# Fitting a nanobody to an anti-sigma factor antagonist

The target is an anti-sigma factor antagonist from the Terrabacteria group of bacteria.

Target sequence: MEVIQSIVQNVNVVRLAGDLDGNTAPGVQAQIMTLTSPNVKMILDMSGVSFMSSAGLRMLLVMYRTIMSQSGKVVLVGLSEDIRDTMLMTGFLDFFTYLETLDDGLKTFSL

Starting nanobody: QVQLVESGGGLVQAGGSLRLSCAASGSIFNVKAVGWYRQAPGKQRELVATIDSDGGTYYADSVKGRFTISRDNAKNTVYLQMNSLKPEDTAVYYCRHIIKQGGPIVRYWGQGTQVTVSS

The two are predicted to dock like this:
Amino acid sequence: MEVIQSIVQNVNVVRLAGDLDGNTAPGVQAQIMTLTSPNVKMILDMSGVSFMSSAGLRMLLVMYRTIMSQSGKVVLVGLSEDIRDTMLMTGFLDFFTYLETLDDGLKTFSL
Amino acid sequence: QVQLVESGGGLVQAGGSLRLSCAASGSIFNVKAVGWYRQAPGKQRELVATIDSDGGTYYADSVKGRFTISRDNAKNTVYLQMNSLKPEDTAVYYCRHIIKQGGPIVRYWGQGTQVTVSS
Repeated sequence: MEVIQSIVQNVNVVRLAGDLDGNTAPGVQAQIMTLTSPNVKMILDMSGVSFMSSAGLRMLLVMYRTIMSQSGKVVLVGLSEDIRDTMLMTGFLDFFTYLETLDDGLKTFSL
Repeated sequence: QVQLVESGGGLVQAGGSLRLSCAASGSIFNVKAVGWYRQAPGKQRELVATIDSDGGTYYADSVKGRFTISRDNAKNTVYLQMNSLKPEDTAVYYCRHIIKQGGPIVRYWGQGTQVTVSS
């Protein structure tokens, strides 16, 4: 599991690559939490995530709630069909703003 | 290659029960998730239930409380217990495995088994 951070147009772009599961989620959560701050603008690029388990989903929810509690905004991009279908079926997708591509996500923060 | 064979489908009266099985053959390890999908005539295939390697289970709202997914790792078999069946559960049921064996994740599908629930 890789976590690659960059800044694009004042947005924290965090790309995940690999499996997001019980073995990897704690490390990913720790890294993302170092990037949170009041009013953070974040895109979580999931296009490199080939699989997400229940532990991965719980980590995303914790991250989302933390960012929102600090008046931040996080957008998901690049969900695979399998991951999107699971999140939709379980109702978890209702908690997130999600878009198809990184460019779409950047437009959400555009001024 | 992995092959998946579903069994246990058939005709049942409303209110009845069926247990579907999905046996995986071939050399497999590191199964990330197993799931059941269904497709009714004229409709898109929909996810019914999944169980992942972390023990998380997910169910469609339409089947919660009636269907239970389980797996037997020793037999490489996954099950779907379907109770309180309704005519709207009539569909072809497919199992799917998500497997990582020394490379990228691969998704395998079974051939399907028909479930028909008469009113």

The site spans target loops carrying Asp19, Asp21, Ser50, Phe51 and Ser53, and helices carrying Ser54, Leu57, Asp82, Asp85, Thr86, Met89 and Thr90. Numbering runs sequentially along each chain, not by an antibody scheme.

Each trial swaps nanobody residues in the running best, initially the starting design. All structures and outcomes here are computed predictions, not measurements.

## CDR1 and CDR2

Q: Gly56 grazes target Ser54. True or false: methionine in its place strengthens binding?

A: False; predicted binding weakens. No reliable pose emerges, so contacts cannot explain why.

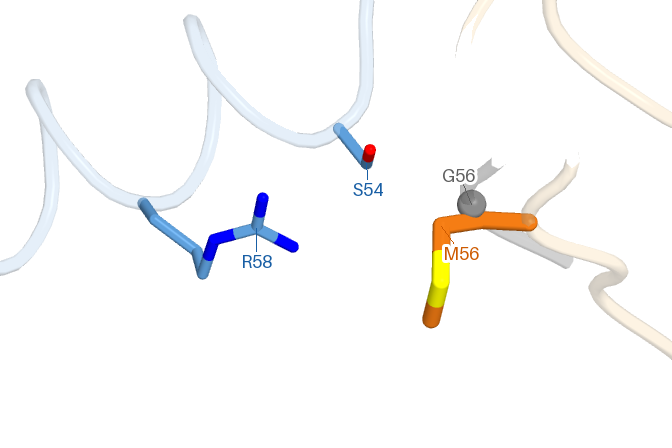
Methionine (new, orange) in place of Gly56 (old, gray), with target Ser54 and Arg58 (blue). Only one of the repeated predictions is pictured each time, with dashes for its possible hydrogen bonds; the text counts only contacts that most of the models share.

Q: Lys32 forms salt bridges with target Asp19 and Asp21 and rests against Phe51. Weaker or stronger with arginine in its place?

A: Stronger in the model, and this becomes the running best. Arg32 keeps those partners, while binder Tyr37 gains a hydrogen bond to target Asp85 and binder Ile98 meets target Asp82. Arginine's broad charged tip may span two carboxylates better.

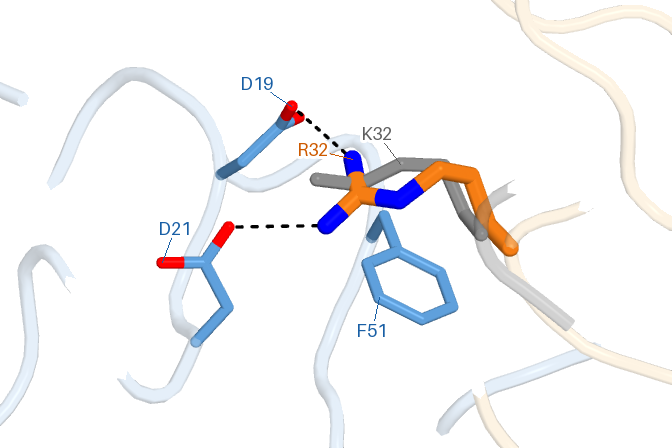
Arginine in place of Lys32, with target Asp19, Asp21 and Phe51.

Q: Arg32 bridges those two aspartates, Ala33 touches target Phe51, and Tyr58 meets target Ser54, Leu57 and Thr90. What happens with lysine, serine and phenylalanine in their respective places?

A: Binding likely goes down. Ser33 keeps its contact and Phe58 adds target Thr86 and Met89, but Lys32 loses target Asp19, one possible cause.

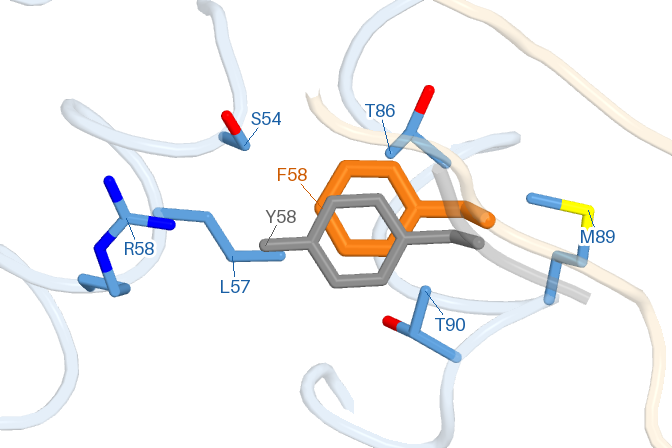
Phenylalanine in place of Tyr58, with target Ser54, Leu57, Thr86, Met89 and Thr90.

Q: Asp52 touches target Ser53 and hydrogen-bonds to Ser54's backbone and side chain. With lysine in its place, does binding drop?

A: Yes, predicted binding drops sharply, with no dependable pose. Lysine probably cannot stand in for a short hydrogen-bond acceptor.

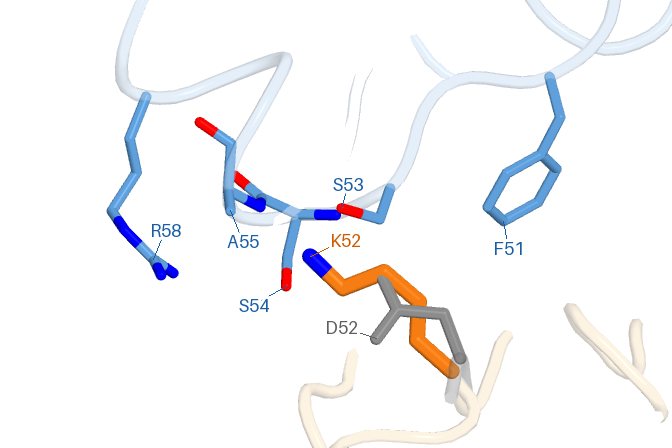
Lysine in place of Asp52, overlaid on the earlier pose, with target Ser53 and Ser54.

Q: True or false: binding improves with lysine in place of Arg32, methionine in place of Gly56 and arginine in place of Ile98? The originals meet the target's loop aspartates, Ser54 and Asp82, respectively.

A: False; modelled binding is far weaker. The pose is uncertain, so no single swap can be blamed.

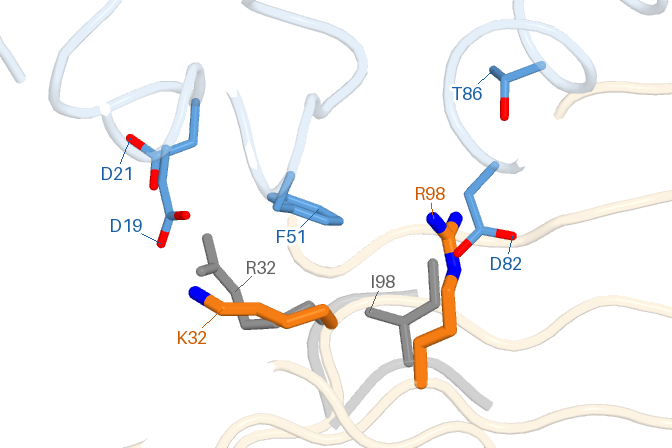
Lysine for Arg32 and arginine for Ile98, with target Asp19, Asp21, Phe51 and Asp82.

## CDR3 and its neighbours

Q: Tyr58 meets target Ser54, Leu57 and Thr90, Ile98 touches target Asp82, and Lys100 pairs with target Asp19. Weaker or stronger with leucines in place of the first two and arginine in place of Lys100?

A: Much stronger, by prediction, and all three swaps enter the running best. Leu58 keeps target Ser54 and Thr90, Leu98 touches target Phe51 and Asp82, and Arg100 adds a hydrogen bond to target Ser50. Better packing and that bond may both contribute.

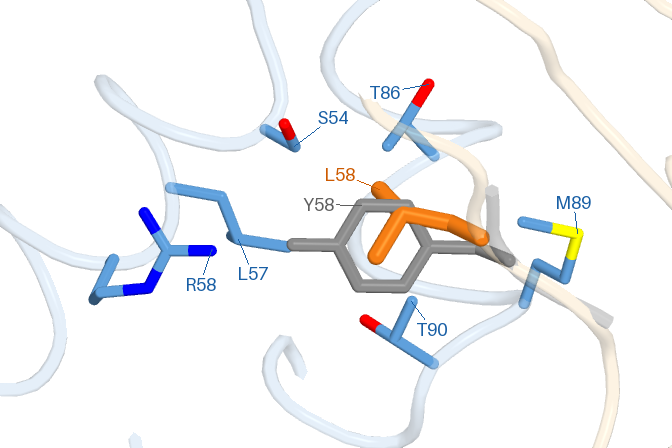
Leucine in place of Tyr58, with target Ser54, Leu57 and Thr90.

Q: Ala33 and Leu98 touch target Phe51, while Arg100 holds target Asp19 and Ser50. What happens with leucine, aspartate and lysine in their respective places?

A: Binding likely falls steeply. Leu33 keeps its contact, but Asp98 hardly reaches Phe51, Lys100 loses Ser50, and framework contacts with target Asp85 vanish. Target Asp82 may repel the new carboxylate.

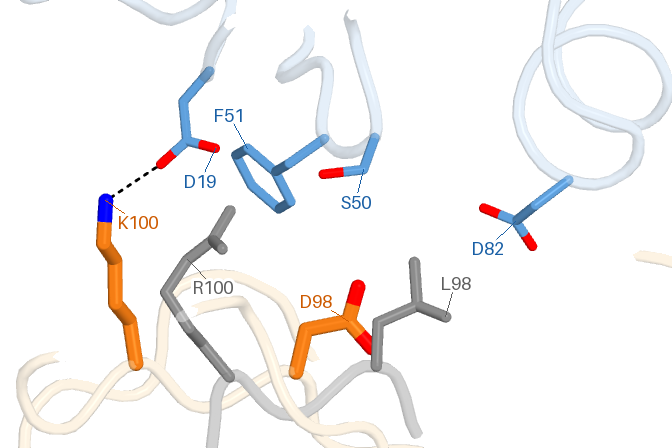
Lysine for Arg100 and aspartate for Leu98, with target Asp19, Ser50, Phe51 and Asp82.

Q: Arg32 and Arg100 share target Asp19, and binder Ser53 brushes target Phe51. With lysines in place of both arginines and asparagine in place of that serine, does binding drop?

A: Yes, it is predicted to drop. Asn53 stays peripheral, while Lys32 loses target Asp21 and Lys100 loses target Ser50, perhaps because lysine has fewer ways to hydrogen-bond.

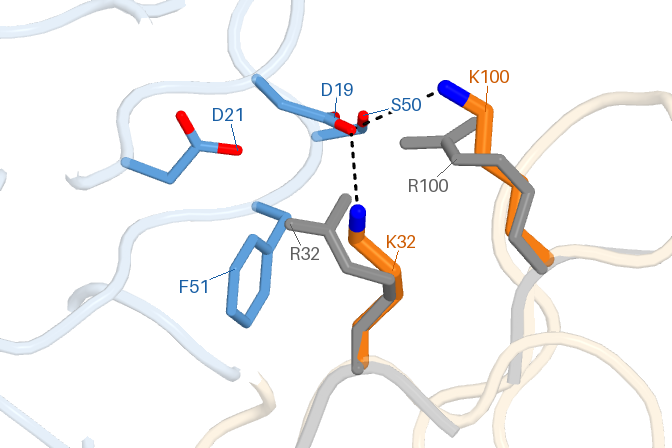
Lysines in place of Arg32 and Arg100, with target Asp19, Asp21 and Ser50.

Q: Gly56 grazes target Ser54, Leu98 meets target Phe51 and Asp82, and Arg100 holds target Asp19 and Ser50. True or false: serine, methionine and lysine in their respective places strengthen binding?

A: False; computed binding is much weaker. Ser56 and Met98 keep the same partners, while Lys100 loses Ser50. That small change hardly explains so large a fall.

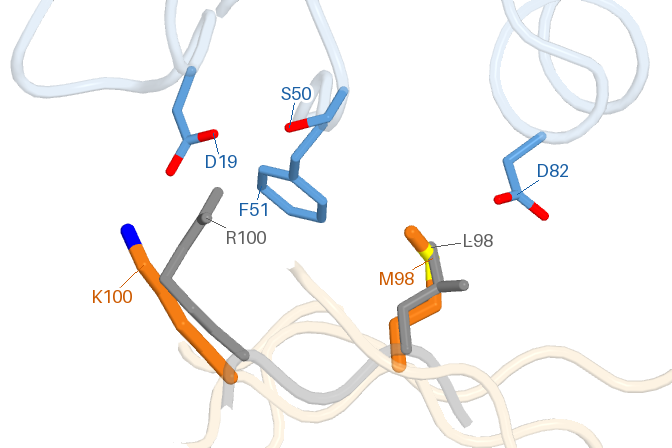
Methionine for Leu98 and lysine for Arg100, with target Asp19, Ser50, Phe51 and Asp82.

Q: Arg32 bridges the target's loop aspartates, Ile105 touches target Phe51, and Arg107 pairs with target Asp82. Weaker or stronger with serine, methionine and isoleucine in their respective places?

A: Far weaker in the model, and the pose shifts. Ser32 and Met105 still touch Phe51, but both arginines' salt bridges disappear, a plausible cause.

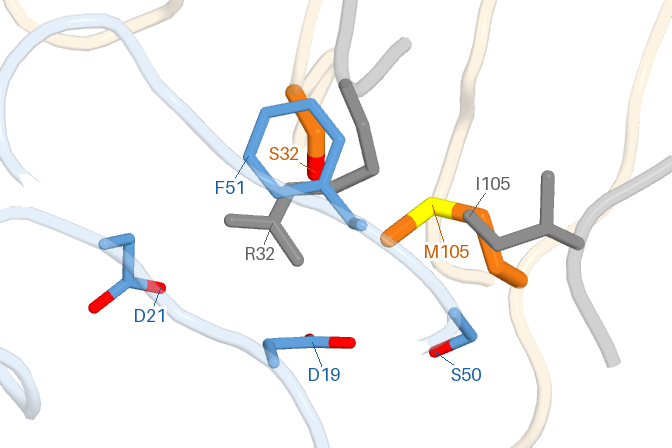
Serine for Arg32 and methionine for Ile105, with target Asp19, Asp21 and Phe51.

Q: What happens with lysine in place of Arg32, alanine in place of Thr57 and aspartate in place of Arg107? Both arginines pair with target aspartates; Thr57 has no lasting partner.

A: Binding likely plunges. Lys32 keeps both bridges, Ala57 and Asp107 make no stable contact, and the framework loses target Asp85. Repulsion between Asp107 and the target's acidic helix may contribute.

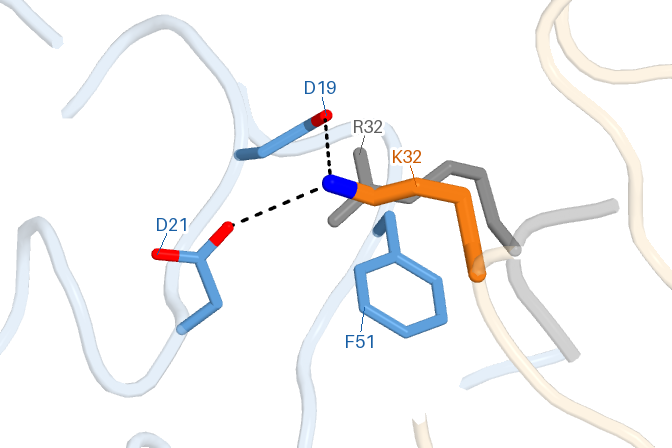
Lysine in place of Arg32, with target Asp19, Asp21 and Phe51.

Q: Ile105 rests against target Phe51. With phenylalanine in its place, does binding drop?

A: Yes, modelled binding drops, although Phe105 keeps Phe51 and adds target Ser50. The contacts leave this unexplained.

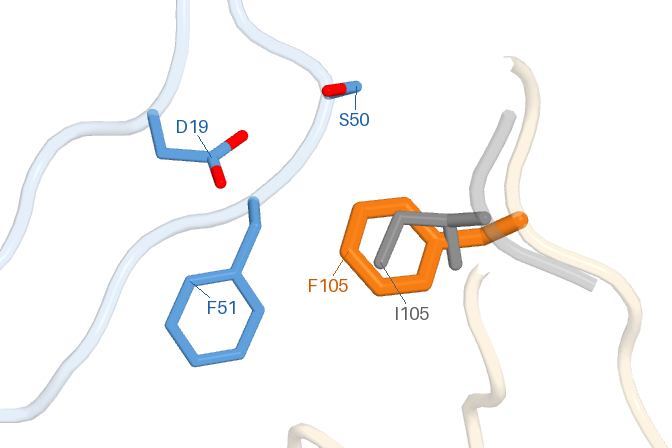
Phenylalanine in place of Ile105, with target Asp19, Ser50 and Phe51.

Q: Gly56 and Tyr59 skim target Ser54 and Met89, while Arg100 holds target Asp19 and Ser50. True or false: arginine, leucine and glutamate in their respective places strengthen binding?

A: False; predicted binding is far weaker, with no trustworthy pose. Glu100 may repel Asp19, though the other swaps could matter too.

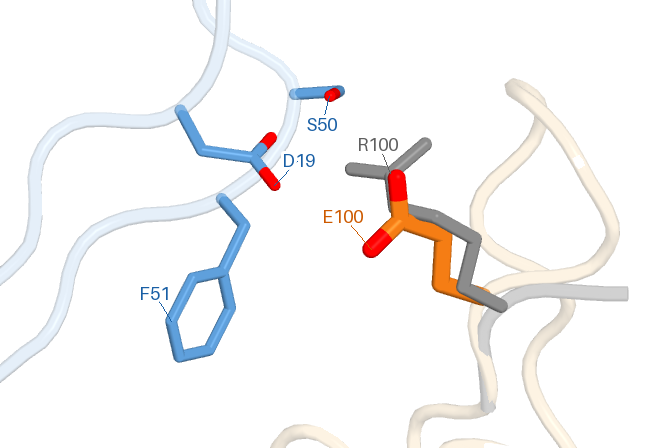
Glutamate in place of Arg100, overlaid on the earlier pose, with target Asp19 and Ser50.

## Around target Ser54 and Asp82

Q: Asp52 bonds to target Ser54, Leu98 meets target Phe51 and Asp82, and Arg100 holds target Asp19 and Ser50. Weaker or stronger with histidine in place of each?

A: Much weaker, by prediction. His52 keeps only the backbone hydrogen bond to Ser54, His98 loses Phe51, and His100 loses both partners. These losses probably add up.

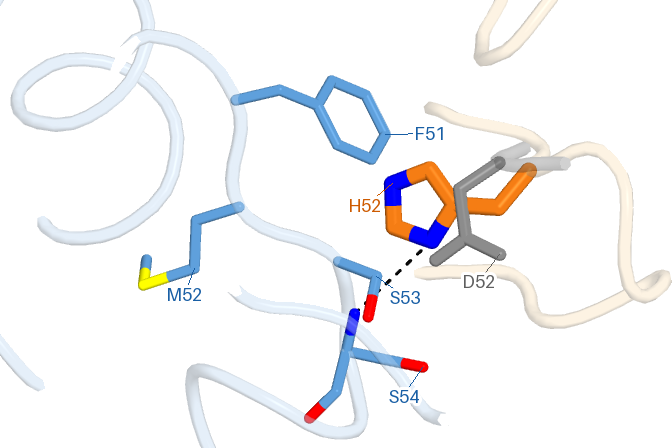
Histidine in place of Asp52, with target Phe51, Ser53 and Ser54.

Q: What happens with lysines in place of Arg32 and Arg107, both paired with target aspartates, and alanine in place of the unengaged Thr57?

A: Binding likely stays put, and the running best stands. Lys32 loses target Asp21, Ala57 stays unengaged, and Lys107 both pairs with and presses against target Asp82, possibly compensating.

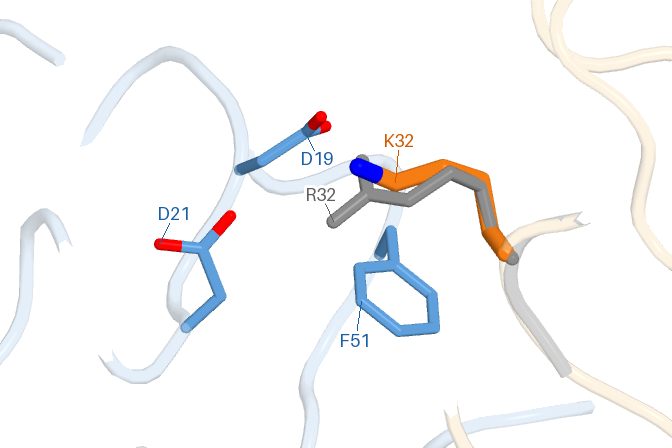
Lysine in place of Arg32, with target Asp19, Asp21 and Phe51.

Q: Leu58 sits against target Ser54 and Thr90. With phenylalanine in its place, does binding drop?

A: Yes, computed binding drops, even though the ring also reaches target Leu57 and Thr86. Leucine's shape may suit this surface better.

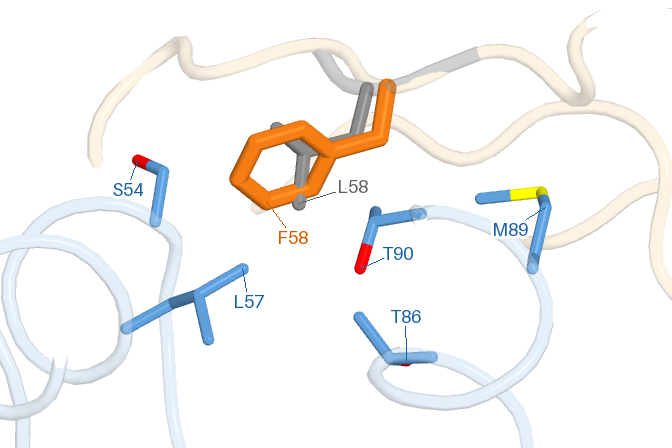
Phenylalanine in place of Leu58, with target Ser54, Leu57, Thr86 and Thr90.

Q: Asp52 touches target Ser53 and hydrogen-bonds to Ser54. True or false: serine in its place strengthens binding?

A: False; predicted binding weakens greatly. Ser52 touches only target Phe51, and is probably too short to reproduce the carboxylate's hydrogen bonds.

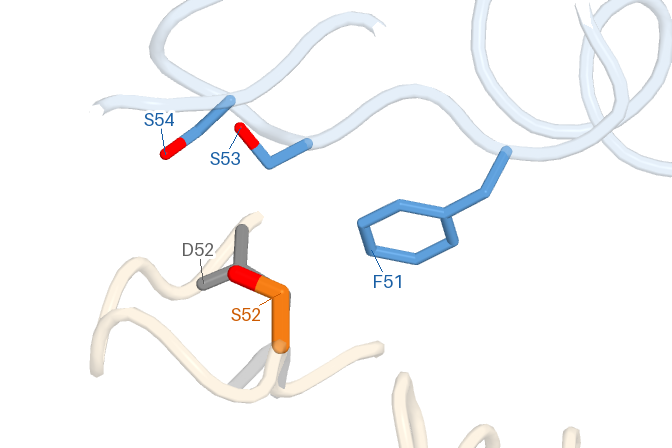
Serine in place of Asp52, with target Phe51, Ser53 and Ser54.

Q: Gly56 still grazes target Ser54. Weaker or stronger with methionine in its place on the present running best?

A: Weaker in the model. Met56 settles against Ser54, but binder Leu58 loses that contact, and binder Ala33 and Leu47 lose target Phe51 and Thr86. Bulk here may disturb the wider fit.

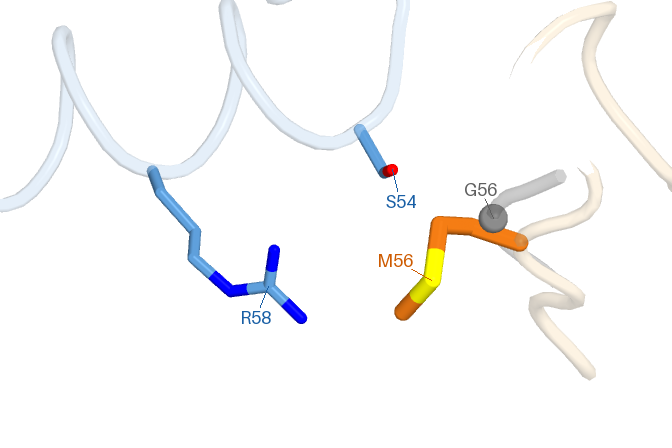
Methionine in place of Gly56, with target Ser54 and Arg58.

Q: Arg107 pairs with target Asp82. What happens with glycine in its place?

A: Binding likely holds steady, and the swap is not kept. The bridge disappears, as does Arg100's bond to target Ser50, suggesting neither is essential. Binder Arg96 also pairs with Asp82 and may suffice.

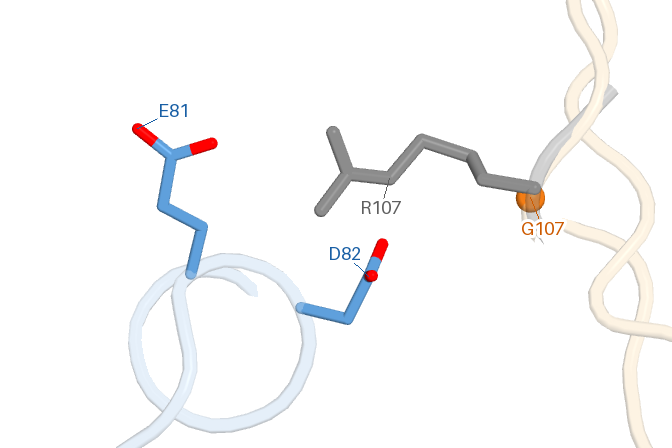
Glycine in place of Arg107, with target Glu81 and Asp82.

## The whole interface

The overall best comes from the sixth trial. It carries arginines in place of Lys32 and Lys100 and leucines in place of Tyr58 and Ile98. Its interface is confidently modelled, and it is predicted to bind far better than the start.

Final nanobody: QVQLVESGGGLVQAGGSLRLSCAASGSIFNVRAVGWYRQAPGKQRELVATIDSDGGTLYADSVKGRFTISRDNAKNTVYLQMNSLKPEDTAVYYCRHLIRQGGPIVRYWGQGTQVTVSS

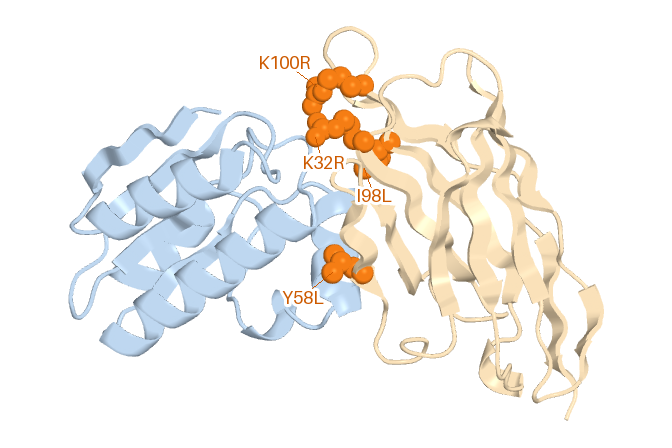
The final complex, with the target pale blue, the binder pale orange and changed side chains as orange spheres.

The predictions favor positive charge facing the target's acidic loop, preferably arginine at binder positions 32 and 100. They also favor Asp52 as a hydrogen-bond acceptor for target Ser54, and moderate aliphatic side chains for packing: Leu58 against target Ser54 and Thr90, and Leu98 and Ile105 around target Phe51. Positions 98 and 100 never change alone, so their preferences are less certain.

Binder Tyr37, Leu47 and Arg96, never swapped, support the modelled interface along the target helix bearing Asp82 and Asp85, while position 107 can spare its salt bridge. The predictions argue against replacing Asp52, adding bulk at Gly56, putting phenylalanine at 58 or 105 and, more tentatively, placing acidic side chains in CDR3 opposite the target's aspartates.